The surface this antibody covered on its target, an ArsR family transcriptional regulator from Gammaproteobacteria, was mostly helical and had two differently charged regions. An acidic patch led through a short loop into a helix bearing serines and arginines, while a separate loop offered a glutamine and a tryptophan.

Target sequence: MMSPTEFFKTLSDATRLRCLFLLSQCKSLCVCDFMEILDAPQSRISRHFKYLRDAGLVTDERKDQWVHYRINPELAPQWRDMLKQNMNHIRGQQPFVDDLARLKVYLERGCC

Starting antibody Fv: VH: QVQLQESGPGLVKPSETLSLTCTVSGFSVSNYYLHWVRQAPGKGLEWLGVIKVSGRTKYNTPFTSRLTISVDTSKNQFSLKLSSVTAADTAVYYCARETIEGLPHWGQGTLVTVSS VL: EIVLTQSPDFQSVTPKEKVTITCRASQSVGDFLHWYQQKPDQSPKLLIKHADELISGIPSRFSGSGSGTDFTLTINSLEAEDAATYYCQQDLEYPFTFGQGTKLEIK

Predicted structure:
């Protein structure tokens, strides 16, 4: 069971928070989607997802040569509700407004 | 095994366009972010730019008006064009593949000399 | 952009000695700092990723440390084959940037 301190610590990084926000808007996304939308190098994205996975916030699956991530479907209801509320509160603030706009354009073009 | 190899003319005249190709094996150019880095003789490494899986590019600021990086998926190659060259563009040019480790895979490099 | 400054620029070293090379970033890069070795007429070779993680196949005499803005590459017992130029590089964000290099020569 994830401690409250670990939960909030994991969310306190700007990149991890942006990744979680994007995942809250989609069923799943691949590493390349995050690299493109966040304009970030692969090592930065992959390292942050290691932290998210180790904390139990995301799970991965291999659908092609890219790893795909999603919010952990087995996340306890209390943590899931907190994530949902947090994402609702921040969606009107930058950089999340721009991230969401970029995601919508990206999905219309066909992601990996 | 992963391999990258640069090719192109070793001599380019001032004001012309420097054009290089990186031929790869062991992976598909369509699945990785791919980079060009150069090194002037006796100098350090200078990052030029990257082409993303989407085909979009990001260039180092001094090169935004002169640099074009493109991919040819059918030939499993990606290329660099640098327009309006001067002697300052004389360098060894490397192609490299981005992974979770940064840039672990580099070509052998090719020297391009800009001279009349 | 993030500027990386290495020290020293050049060092002439006796075999078996301990060598320390530093890299300072103009702003925090966390642990997104890597070390490369480049021998004459060769492409750069990745030695250490993420500040302190030794790449498979690299001799254990090489080690790295640091986080944030201050990083160190250490060669605990220098060998003749270690004569090369060493670069730090950050990939926290684009543009990727390199330190100016540290050239090690054998006395």
């Amino acid at each position: 069971m994830m401690s409250p301190t670990e939960f909030f610590k994991t969310l306190s990084d700007a990149t991890r928070l942006r990744c979680l926000f994007l995942l809250s808007q989609c069923k799943s996304l691949c590493v390349c989607d995050f690299m493109e939308i966040l304009d970030a190098p692969q090592s930065r994205i992959s390292r942050h997802f290691k932290y998210l996975r180790d904390a139990g916030l995301v799970t991965d699956e291999r659908k092609d040569q890219w790893v795909h991530y999603r919010i952990n479907p087995e996340l306890a209801p209390q943590w899931r509700d907190m994530l949902k509320q947090n994402m609702n509160h921040i969606r009107g603030q930058q950089p999340f407004v721009d991230d969401l706009a970029r995601l919508k354009v990206y999905l219309e073009r066909g992601c990996c | 095994q992963v391999q990258l190899q640069e090719s192109g003319p070793g001599l380019v005249k001032p004001s012309e366009t420097l054009s290089l190709t990186c031929t790869v094996s062991g992976f598909s150019v369509s699945n990785y972010y791919l980079h060009w880095v150069r090194q002037a003789p006796g100098k350090g490494l200078e990052w030029l730019g990257v082409i993303k899986v989407s085909g979009r590019t990001k260039y180092n600021t001094p090169f935004t008006s002169r640099l074009t990086i493109s991919v040819d998926t059918s030939k499993n190659q990606f290329s660099l064009k640098l327009s309006s060259v001067t002697a300052a563009d004389t360098a060894v040019y490397y192609c490299a593949r981005e992974t979770i480790e940064g840039l672990p895979h580099w070509g052998q490099g090719t020297l391009v000399t800009v001279s009349s | 952009e993030i500027v990386l400054t290495q020290s020293p620029d050049f060092q002439s070293v006796t075999p078996k000695e301990k060598v320390t090379i530093t890299c300072r970033a103009s702003q925090s890069v966390g642990d997104f700092l890597h070390w490369y070795q480049q021998k004459p007429d060769q492409s750069p070779k990745l030695l250490i990723k993420h500040a302190d993680e030794l790449i498979s196949g690299i001799p254990s005499r090489f080690s790295g440390s640091g986080s944030g803005t201050d990083f160190t590459l250490t060669i605990n017992s220098l060998e003749a084959e270690d004569a090369a130029t060493y670069y730090c590089q950050q990939d926290l964000e684009y543009p990727f940037t390199f330190g100016q290099g540290t050239k090690l020569e054998i006395k």

Antibody residues are marked HC for the heavy chain or LC for the light chain and are numbered sequentially along each, without an antibody numbering scheme. All structures and effects on binding were computed, and none was measured in an experiment.

In the starting model, HC Lys52, Arg56 and Lys58 formed salt bridges with the target's acidic Glu36 and Asp39. LC Asp31 and Glu53 paired with target Arg47, and aromatic light-chain residues rested around target Pro41. This design served as the first running best.

The first variant carried LC Asp91→Asn in CDR-L3, a swap that was expected to hurt. The aspartate had made a hydrogen bond to target Ser43. Asparagine has nearly the same shape but no charge, which suggests that the charged acceptor mattered, although the variant could not be modelled reliably enough to tell.

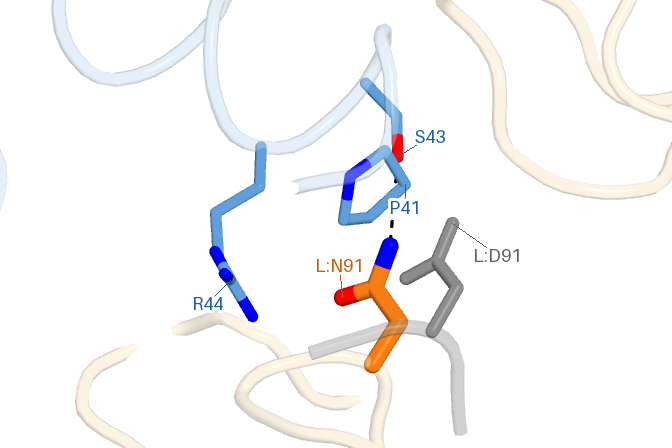
LC Asp91→Asn beside target Pro41, Ser43 and Arg44, with the old side chain in gray, the new one in orange and the target's residues in blue. These views use one predicted model apiece and draw its polar contacts as dashes; the text follows the consensus of the predictions, so the two can differ.

HC Arg56→His, in CDR-H2, was expected to hurt badly. Arginine had formed a salt bridge with target Glu36, and with histidine the binding arrangement became uncertain. Being shorter and mostly neutral, histidine probably supplied neither the reach nor the charge.

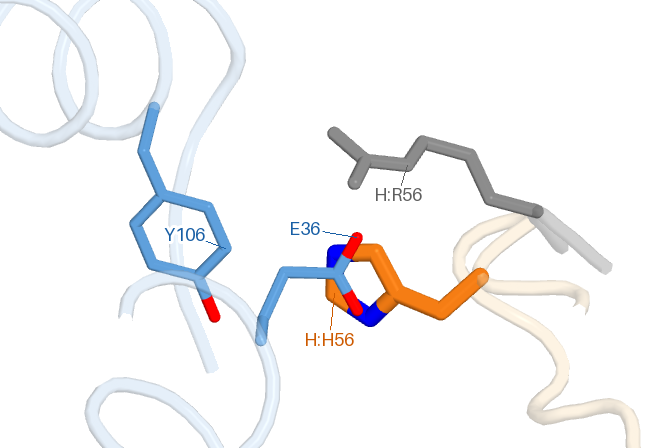
HC Arg56→His, laid onto the earlier design's pose, with target Glu36 and Tyr106.

In CDR-H3, HC Glu98→Asp was expected to do serious harm. The glutamate had lain against target Gln42 and hydrogen-bonded to its backbone. No dependable structure emerged for the variant, but aspartate keeps the charge and is one carbon shorter, so reach was the likely problem. A backbone partner has little freedom to move closer.

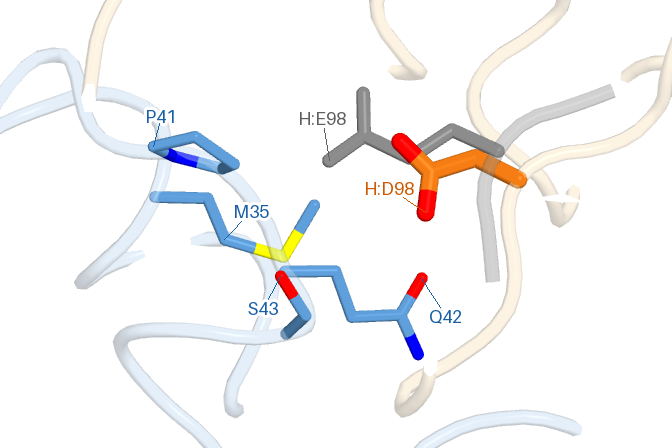
HC Glu98→Asp with target Met35, Pro41, Gln42 and Ser43.

HC Ser54→Asn put a larger polar group in CDR-H2, and this was expected to hurt. Serine's hydroxyl had hydrogen-bonded to target Glu36. Asparagine can donate a hydrogen bond too, but from farther out, and its placement remained unclear.

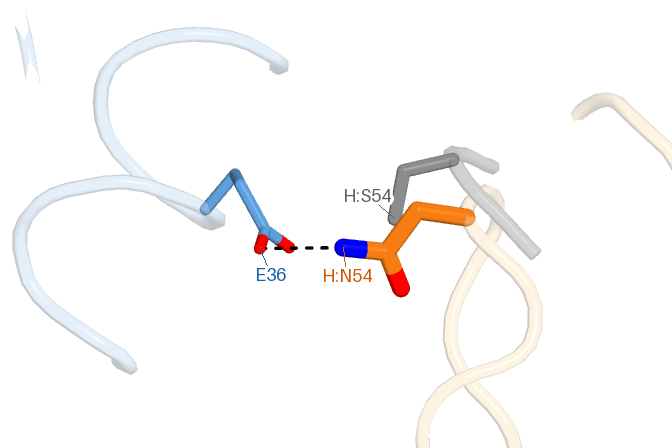
HC Ser54→Asn near target Glu36.

At the same position, HC Ser54→His was also expected to hurt. Again there was no trustworthy model to show what replaced the bond to target Glu36. Together, the two swaps suggested that a small hydroxyl fitted here better than a bigger polar group.

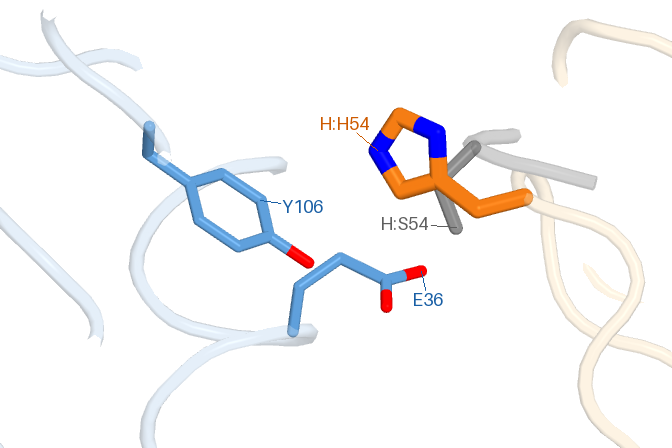
HC Ser54→His with target Glu36 and Tyr106.

The CDR-H3 swap HC Ile100→Ser was expected to help greatly, and the variant became the running best. Isoleucine had pressed against target Gln42 and Ser46, whereas serine only grazed those two and Ser43. A bulky, branched, greasy side chain may have sat awkwardly on this polar surface. A contact in a model is not necessarily a favorable one.

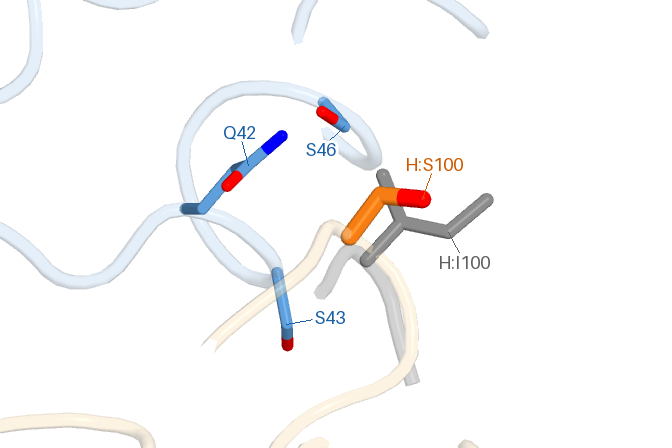
HC Ile100→Ser facing target Gln42, Ser43 and Ser46.

With that serine in place, LC Tyr94→Ile in CDR-L3 was expected to hurt severely. The tyrosine had rested on target Pro41, and the isoleucine variant settled into no convincing arrangement. Flat aromatic rings stack well on proline, a fit that a branched side chain probably could not reproduce.

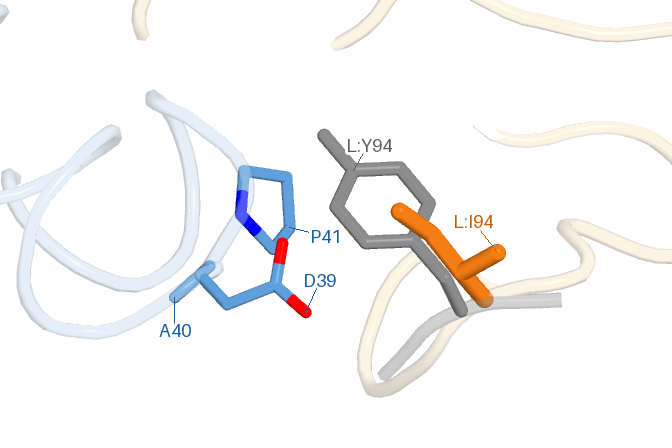
LC Tyr94→Ile beside target Asp39, Ala40 and Pro41.

HC Tyr32→Leu, in CDR-H1, was expected to help and was carried forward. Tyrosine had only brushed target Gln65, and leucine made no lasting contact. Next door, HC Tyr33 gained packing against target Trp66 and lost its hydrogen bond to Glu36, while LC Asp31 lost one to target Tyr51. The loop may have settled differently, but these mixed changes did not clearly explain the gain.

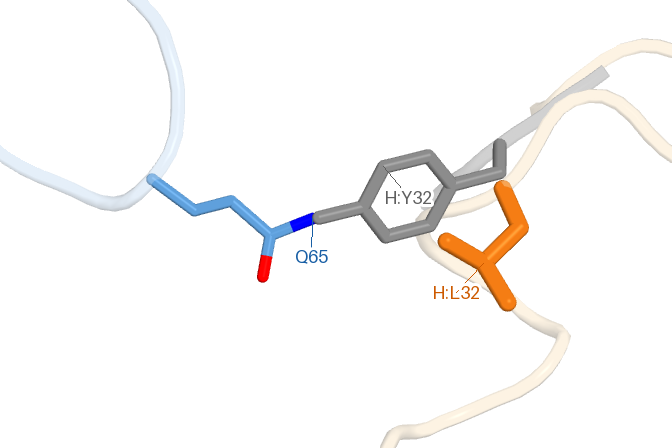
HC Tyr32→Leu near target Gln65.

One variant combined HC Tyr33→Asp in CDR-H1 with LC Asp31→Glu in CDR-L1. The pair was expected to hurt, so the running best stood. Tyrosine had covered target Met35 and Trp66, while the new aspartate scarcely reached Met35. The glutamate kept the salt bridge to target Arg47 and added packing and a hydrogen bond with Tyr51. Among other shifts, the salt bridge from HC Lys52 to target Asp39 gave way to one from HC Arg56. Losing the ring was a plausible cost, but this variant could not separate the swaps.

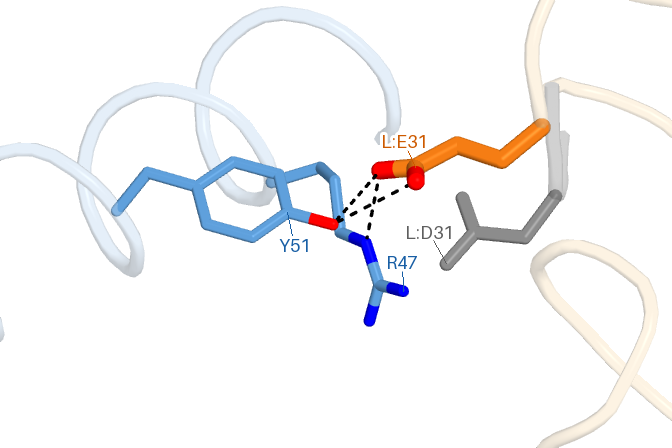
LC Asp31→Glu with target Arg47 and Tyr51.

HC Gly102→Gln added a side chain to CDR-H3 and was expected to hurt a great deal. Glycine had made no steady contact. Glutamine leaned on target Ser43, which lost the hydrogen bonds it had in the running best to LC His50 and the backbone of HC Ser100. New contacts with target Gln65 and Trp66 did not compensate. The glutamine seemed to crowd a serine that already had good partners.

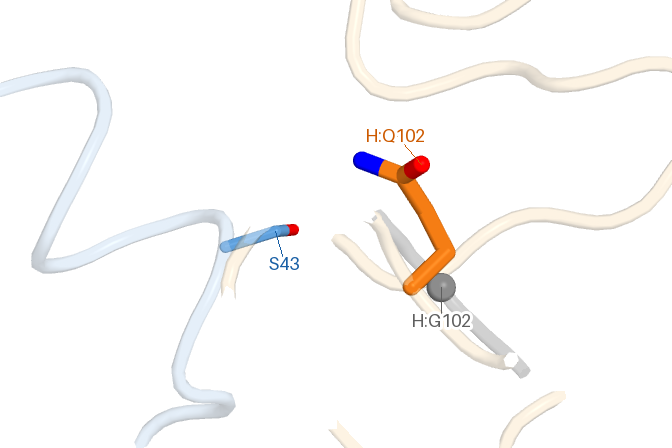
HC Gly102→Gln beside target Ser43.

Made together, HC Lys52→Leu in CDR-H2 and HC Ser100→Pro in CDR-H3 were expected to hurt. Leucine touched target Glu36 but gave up lysine's salt bridge to Asp39. Proline preserved the backbone hydrogen bond to target Ser43 and nestled against Gln42 and Ser46. The heavy chain gained contacts elsewhere too, leaving the lost charge as a likely but unproven cause.

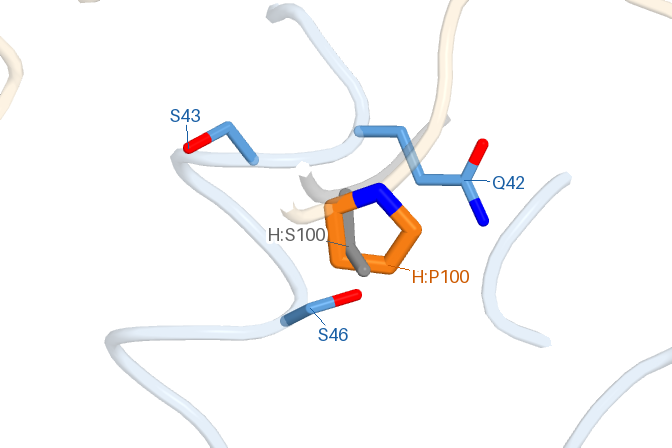
HC Ser100→Pro with target Gln42, Ser43 and Ser46.

The single swap HC Tyr33→Arg was expected to hurt as well. Arginine stayed against target Met35 but lost tyrosine's contact with Trp66, although HC Val53 picked one up. Since both variants with a charged residue here fared worse, these nonpolar target side chains probably preferred a broad ring.

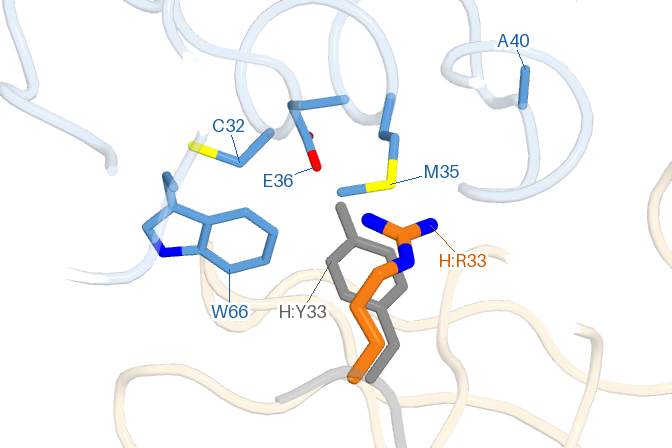
HC Tyr33→Arg among target Cys32, Met35, Glu36, Ala40 and Trp66.

In CDR-L1, LC Gly30→Glu was paired with LC Asp31→Glu. This combination was expected to help, and both swaps entered the running best. Where glycine had had no stable partner, LC Glu30 hydrogen-bonded to target His48, though it also approached the like-charged Asp13. LC Glu31 kept the salt bridge to target Arg47 and reached Tyr51 for packing and a hydrogen bond. Nearby, LC Phe32 gained contact with target His48, and LC His50 a hydrogen bond to target Arg47. Long acidic side chains appeared to suit this basic helix, though neither swap could be credited alone.

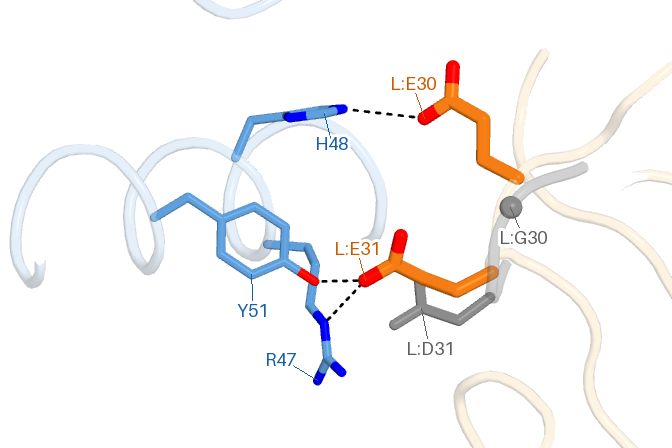
LC Gly30→Glu and LC Asp31→Glu with target Arg47, His48 and Tyr51.

On its own, HC Ser100→Pro was expected to make little difference, and serine stayed. Proline again kept the backbone bond to target Ser43 and lay against Gln42 and Ser46, while LC Tyr94 lost contact with target Asp39. This tolerance pointed to HC Lys52→Leu as the costly half of the earlier pair, although the light chain had changed in between.

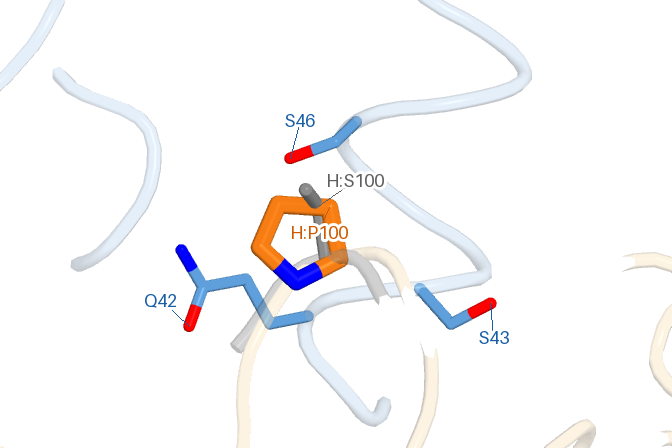
HC Ser100→Pro facing target Gln42, Ser43 and Ser46.

Another variant joined HC Arg56→His to LC Phe32→Asn in CDR-L1, and it was expected to hurt. Histidine merely skimmed target Glu36 and Arg109, with no salt bridge. Phenylalanine had spanned target Ser43, Arg44, Arg47 and His48, whereas asparagine offered only a hydrogen bond to Ser43. Neighboring contacts with target Tyr51 and Arg47 were lost too. Because the histidine swap had already fared badly alone, the asparagine's own effect remained unknown.

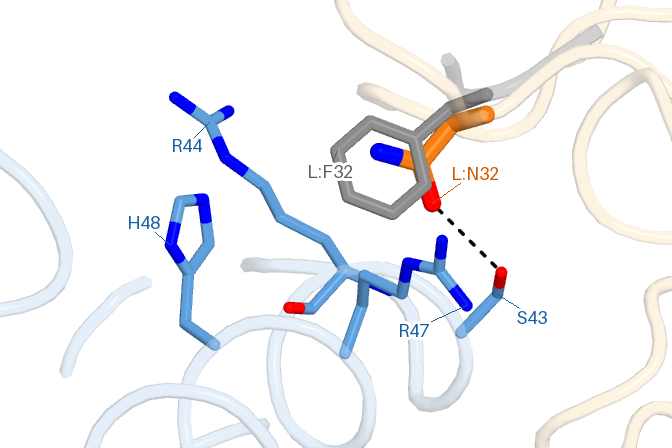
LC Phe32→Asn with target Ser43, Arg44, Arg47 and His48.

HC Asn31→Gly, in CDR-H1, was expected neither to help nor to hurt, and it was not kept. Asparagine had touched and hydrogen-bonded to target Gln65, while glycine hardly met Gln65 or Trp66. That bond had come and gone in other variants, so it probably contributed little.

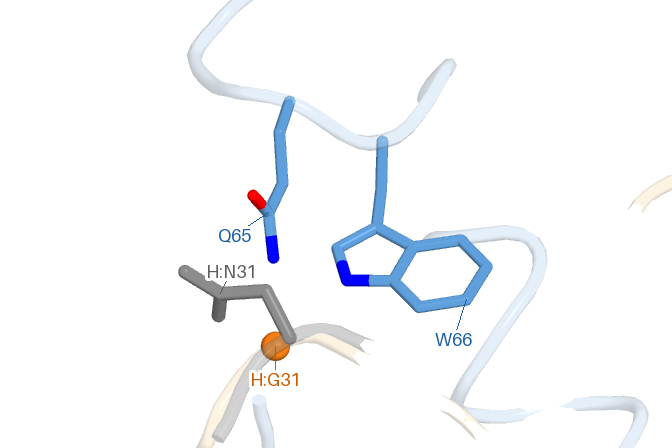
HC Asn31→Gly near target Gln65 and Trp66.

The best design overall carried HC Tyr32→Leu, HC Ile100→Ser, LC Gly30→Glu and LC Asp31→Glu. Together these swaps were expected to help greatly relative to the start, and the interface was predicted with confidence.

Final sequence: VH: QVQLQESGPGLVKPSETLSLTCTVSGFSVSNLYLHWVRQAPGKGLEWLGVIKVSGRTKYNTPFTSRLTISVDTSKNQFSLKLSSVTAADTAVYYCARETSEGLPHWGQGTLVTVSS VL: EIVLTQSPDFQSVTPKEKVTITCRASQSVEEFLHWYQQKPDQSPKLLIKHADELISGIPSRFSGSGSGTDFTLTINSLEAEDAATYYCQQDLEYPFTFGQGTKLEIK

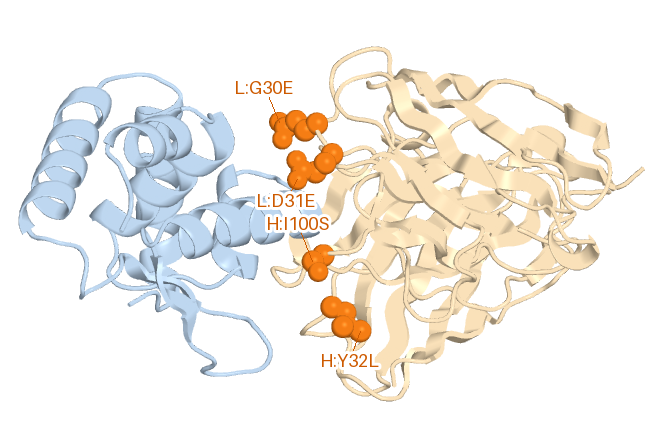
The whole final complex, with the target in pale blue, the antibody in pale orange and the side chains that differ from the start as orange spheres.

For this target, the predictions favored matching each charged patch with side chains long enough to reach it. That meant basic HC Arg56, probably HC Lys52, and a small hydroxyl at HC Ser54 opposite target Glu36 and Asp39, with the LC Glu30 and Glu31 pair along target Arg47, His48 and Tyr51. They favored aromatic rings at HC Tyr33, over target Met35 and Trp66, and at LC Tyr94, on target Pro41. At HC position 32, which hardly met the target, leucine was preferred to tyrosine.

Around target Gln42 and Ser43, the predictions favored a precise polar fit: the full length of HC Glu98, the charge of LC Asp91, a compact serine or proline at HC position 100, and the room left by HC Gly102. They weighed against adding bulk there, shortening the charged anchors, and giving up the rings that rested on the target's nonpolar side chains.